# Designing a minibinder for a bacterial CRM domain-containing protein

The target is a CRM domain-containing protein from bacteria.

Target sequence: MLTGKQKRFLRAQANVLRPLMQIGKNELTDNFLKQLLPALEKRELIKISILQNTDLTPKQVAQWLVDQNLDLEVPQTIGHSLLVYRPASKEKYQVISKKVQAI

Starting binder sequence: GNEELVQELIDLAKNPNSSPEEIYAQIQKAEAADPDDDFDEAEDALYDYAEDLINNGSRSEKKKAGKALKKAFLKLAKKRDPSFLELAEAISQ

Every structure and effect on binding described here is computed, so treat each as a plausible estimate rather than a measurement.

## Round 1

What do D40Y and N55A, both in the binder's third helix, do together? The pair is predicted to be harmful. Neither the starting design nor this variant has a reliable placement on the target, so contacts cannot explain why.

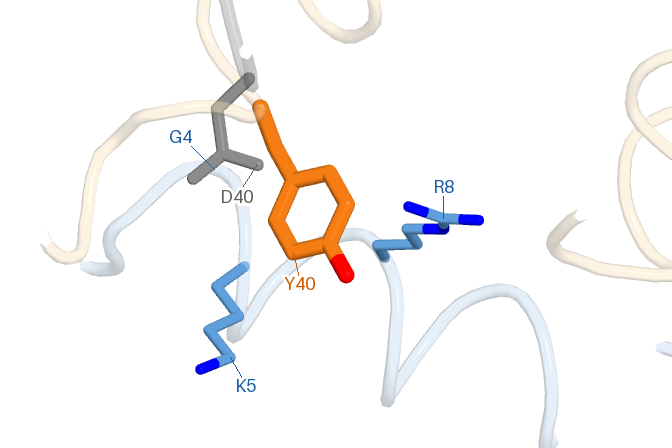
D40Y is shown with the old side chain in gray, the new one in orange, and target G4, K5 and R8 in blue. These views use one predicted model apiece and draw its polar contacts as dashes; only those that persist from model to model count as bonds in the text.

## Round 2

What if E51R reverses a charge in the same helix? Predicted affinity falls. The binder still has no dependable position, leaving the cause open.

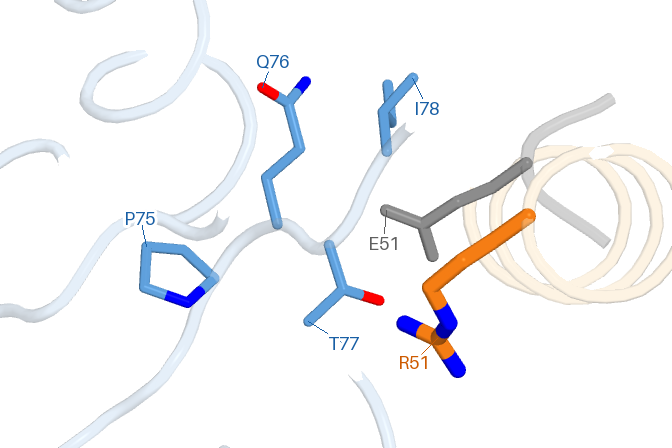
E51R is shown with target P75, Q76, T77 and I78.

## Round 3

How do D48E and I54N fare in helix 3? Together they are predicted to be harmful. One lengthens an acid and the other makes a hydrophobic site polar, but there is no settled interface to interpret.

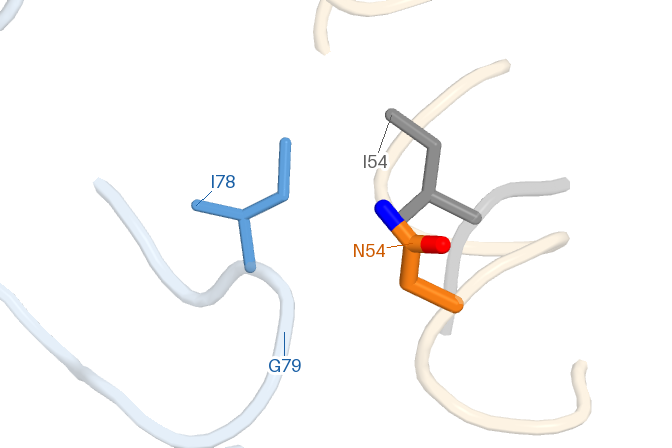
I54N is shown with target I78 and G79.

## Round 4

What comes of D44F, also in helix 3? Predicted affinity rises, making this the best design so far. The previously unplaced binder now docks with F44 against G4, K5 and R8 in a target helix. The ring probably covers the surface left open by glycine and the hydrocarbon stems of lysine and arginine.

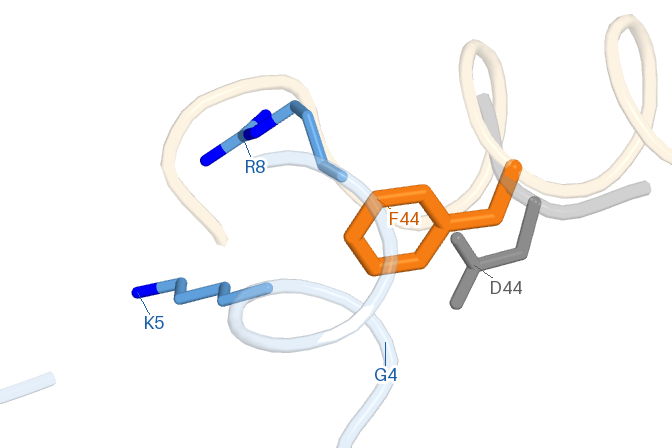
D44F is shown with target G4, K5 and R8.

## Round 5

What happens when F44Y adds a hydroxyl to that ring? Predicted affinity falls sharply. Packing against target G4, K5 and R8 gives way to an uncertain placement, perhaps because the hydroxyl is crowded or buried without a partner.

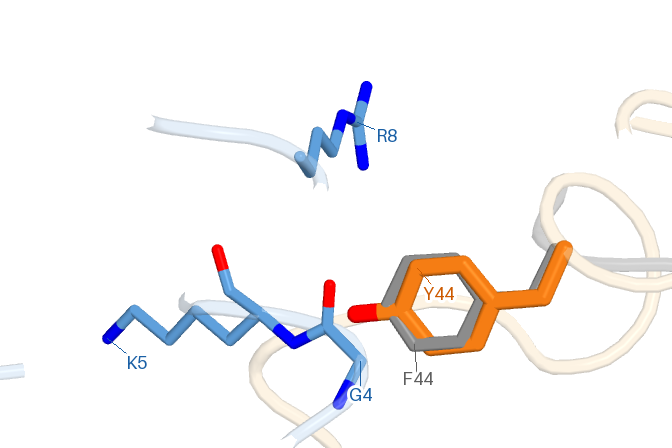
F44Y is shown with target G4, K5 and R8.

## Round 6

How does the neighboring substitution E43N fare? It is predicted to be harmful. Binder E43 forms a salt bridge with target R8, which neutral asparagine cannot reproduce, and the variant has no clear docking position.

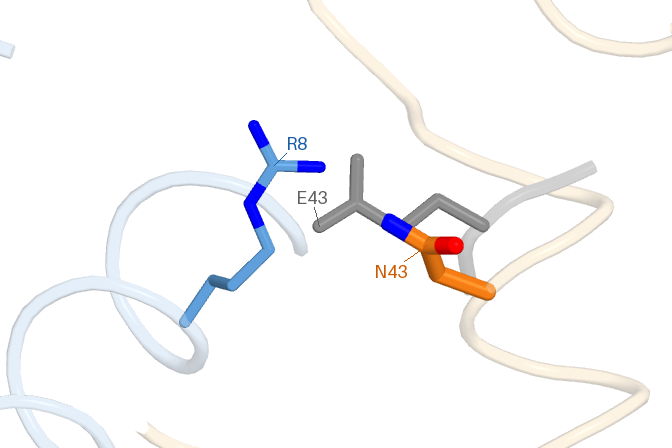
E43N is shown with target R8.

## Round 7

What does F44Q do? It is predicted to be very harmful, and the binder's placement becomes unreliable. A flexible polar amide seems a poor replacement for the ring lying against target G4, K5 and R8.

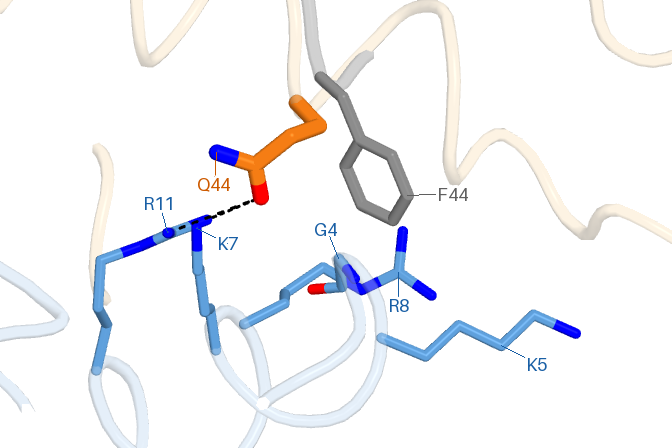
F44Q is shown with target G4, K5, K7, R8 and R11.

## Round 8

What follows from P82S in binder helix 5? Predicted affinity falls steeply. P82 rests against target A12 and hydrogen-bonds through its backbone to target N15, whereas the variant has no settled position. Serine could offer the same backbone bond, so proline's rigidity or packing may be what matters.

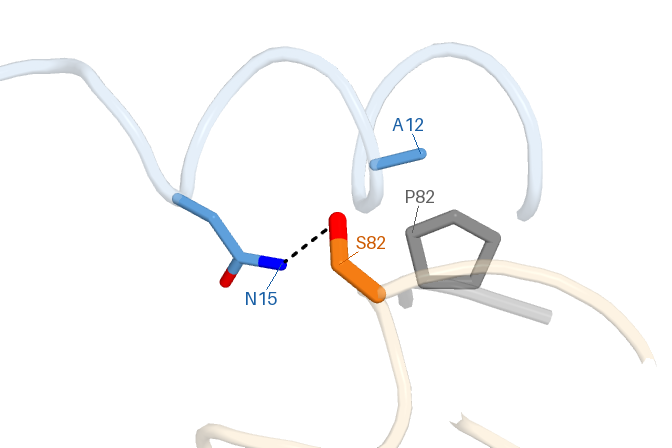
P82S is shown with target A12 and N15.

## Round 9

What about S83D, one residue further along? The substitution is predicted to be strongly harmful. Binder S83 sits against target R11, and with aspartate the docking becomes uncertain. Despite the nearby positive charge, this spot may be too tight for a carboxylate and its surrounding water.

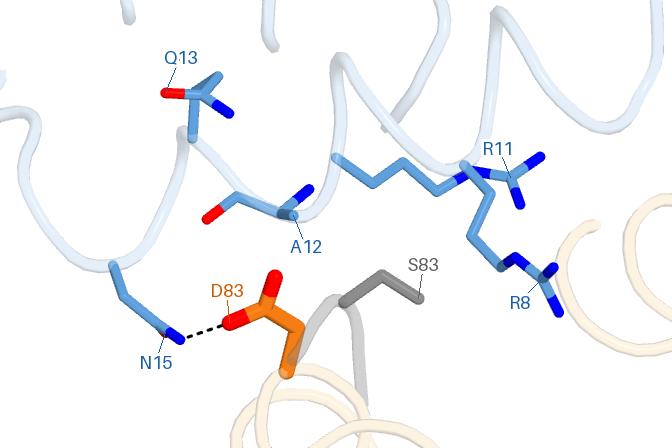
S83D is shown with target R8, R11, A12, Q13 and N15.

## Round 10

What is the effect of E43L in helix 3? Predicted affinity rises greatly, and L43 joins F44 in the best design so far. The salt bridge to target R8 becomes a glancing contact, while binder S83 gains packing against that arginine. Asparagine also removes the charge, so that alone is not the explanation. Leucine may instead support the helix and let R8 settle differently.

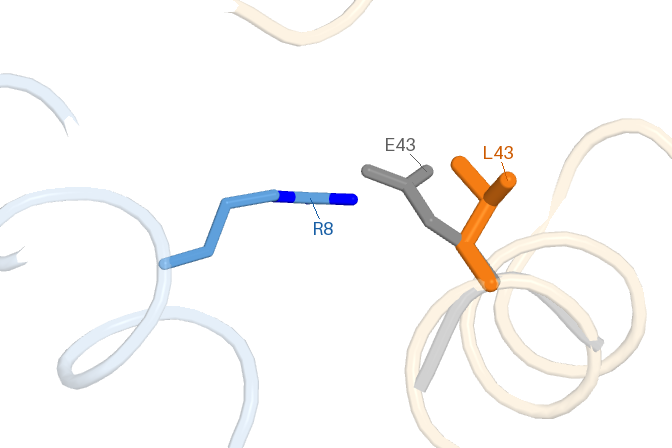
E43L is shown with target R8.

## Round 11

How do D48A in helix 3 and P82L in helix 5 fare together? They are predicted to be very harmful. Beforehand, D48 grazes target R11 and the P82 backbone bonds to target N15; afterward, no placement is dependable. Losing proline could contribute, as in round 8, but the two effects cannot be separated.

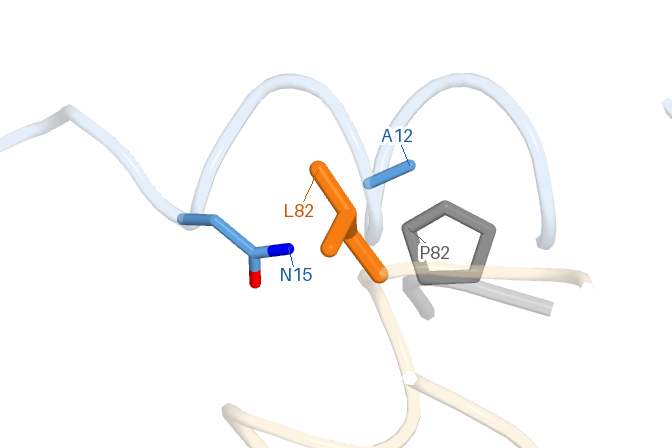
P82L is shown with target A12 and N15, with the variant laid onto the earlier design's pose.

## Round 12

What do E51T and I54Y do in helix 3? Predicted affinity falls a long way, and the docking is no longer clear. Binder E51 packs against target T77 and hydrogen-bonds to its backbone, while I54 brushes target I78 and G79. Threonine may be too short or tyrosine too bulky, though neither is tested alone.

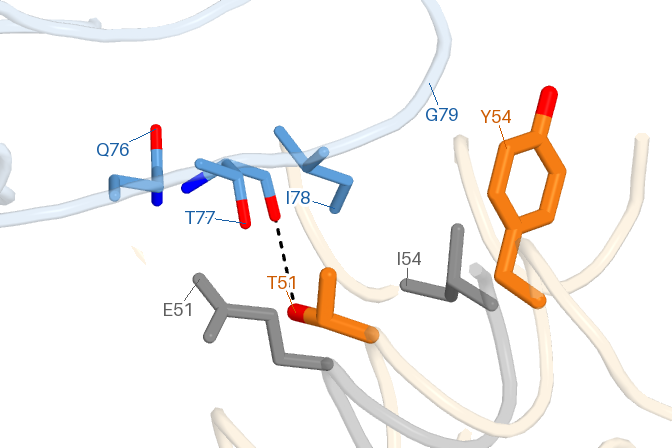
E51T and I54Y are shown with target Q76, T77, I78 and G79.

## Round 13

What if Y47Q replaces a ring in helix 3? This is predicted to be highly harmful. Binder Y47 lies against target R11 and hydrogen-bonds to Q76 on a target strand, while the variant cannot be placed reliably. Glutamine can form hydrogen bonds, but probably lacks the necessary reach and flat surface.

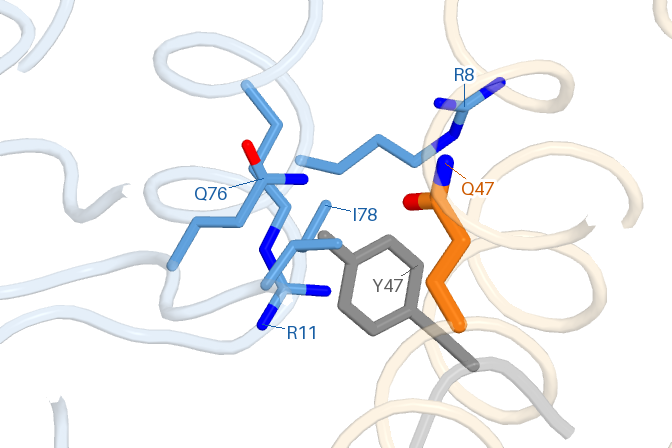
Y47Q is shown with target R8, R11, Q76 and I78.

## Round 14

How does F44L compare? Predicted affinity falls. Leucine keeps the packing against target G4 and R8 but not K5, suggesting that a smaller hydrophobe covers the patch less fully. Target K5 switches its salt bridge from binder D40 to D36. Binder D81 gains a salt bridge to target R8, and S83 meets target A12, without making up the difference.

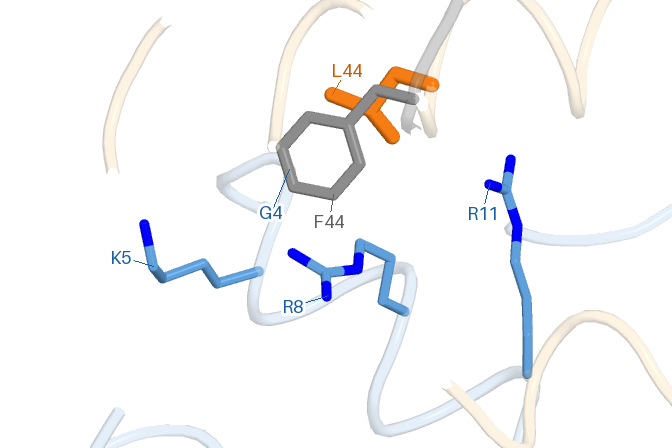
F44L is shown with target G4, K5, R8 and R11.

## Round 15

What happens with D34T in a binder loop and G66A in helix 4? The pair is predicted to be helpful, and both enter the best design so far. Neither position touches the target steadily before or after, and binder D40 loses its salt bridge to target K5, so contacts do not explain the gain. Alanine might stabilize the helix, but neither substitution can be credited alone.

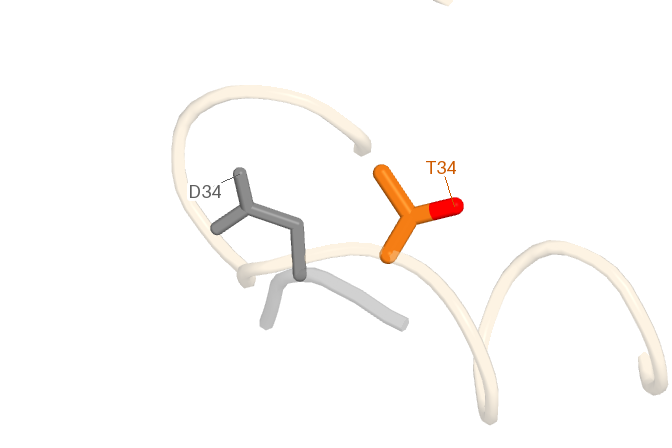
D34T is shown with no target residue close enough to draw.

## Round 16

What does F44N do? Predicted affinity falls sharply. Of target G4, K5 and R8, asparagine touches only G4, and is probably too small and polar for the patch. Among other shifts, binder D48 loses a salt bridge to target R11, and D81 trades packing against target R8 for a salt bridge.

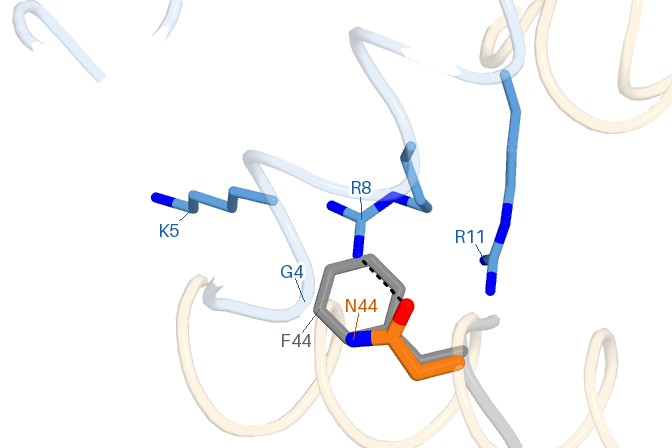
F44N is shown with target G4, K5, R8 and R11.

## Round 17

What comes of N55D in helix 3? It is predicted to be severely harmful. Binder N55 hydrogen-bonds to the backbone of target T77 and G79, whereas the variant has no trustworthy placement. Aspartate has a similar shape but lacks the amide's hydrogen-bond donor, which this stretch likely needs.

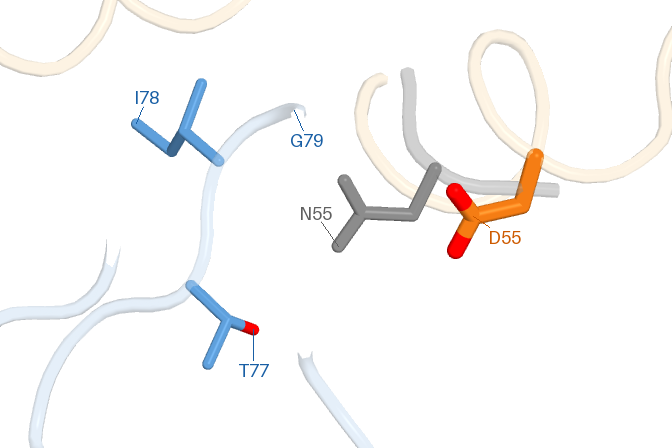
N55D is shown with target T77, I78 and G79, with the variant laid onto the earlier design's pose.

## The overall best design

The design from round 15 carries D34T, E43L, D44F and G66A. Its predicted affinity is far above that of the start, and its interface is modelled with confidence.

Final binder sequence: GNEELVQELIDLAKNPNSSPEEIYAQIQKAEAATPDDDFDEALFALYDYAEDLINNGSRSEKKKAAKALKKAFLKLAKKRDPSFLELAEAISQ

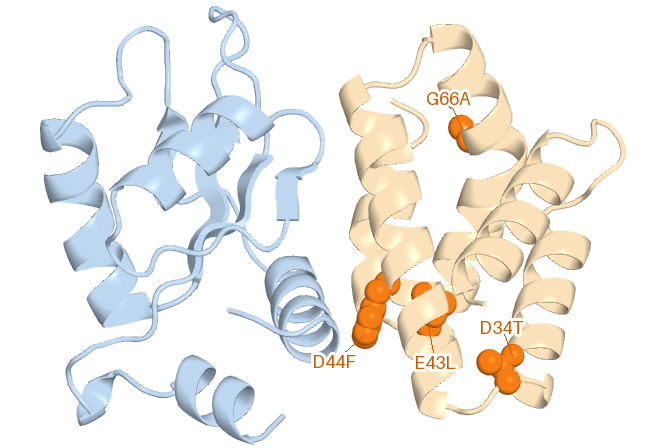
The final complex is shown with the target pale blue, the binder pale orange, and side chains that differ from the start as orange spheres.

## What this target wants from a binder

The predictions favor an interface carried by binder helices 3 and 5. In helix 3, they prefer phenylalanine at 44, lying over target G4, K5 and R8. They also favor tyrosine at 47 for target R11 and Q76, asparagine at 55 for the backbone of target T77 and G79, and leucine at 43 despite its scant contact. Binder E51 also bonds to the target T77 backbone, though its contribution is not isolated in a docked design.

In helix 5, the predictions favor rigid proline at 82 beside target N15, and small, neutral serine at 83 against target R8 and R11. Further modelled contacts remain untested: binder L85 with target N15, L87 with target I78, and E86 with target K47 and Q76.

Binder acids D37, D40 and D48 pair with target K5, R8 and R11 respectively, yet these basic residues do not make every acid welcome. The predictions argue against aspartate at 55 or 83, against giving up Y47 or P82, and against polar groups at 44, even a single hydroxyl on the ring.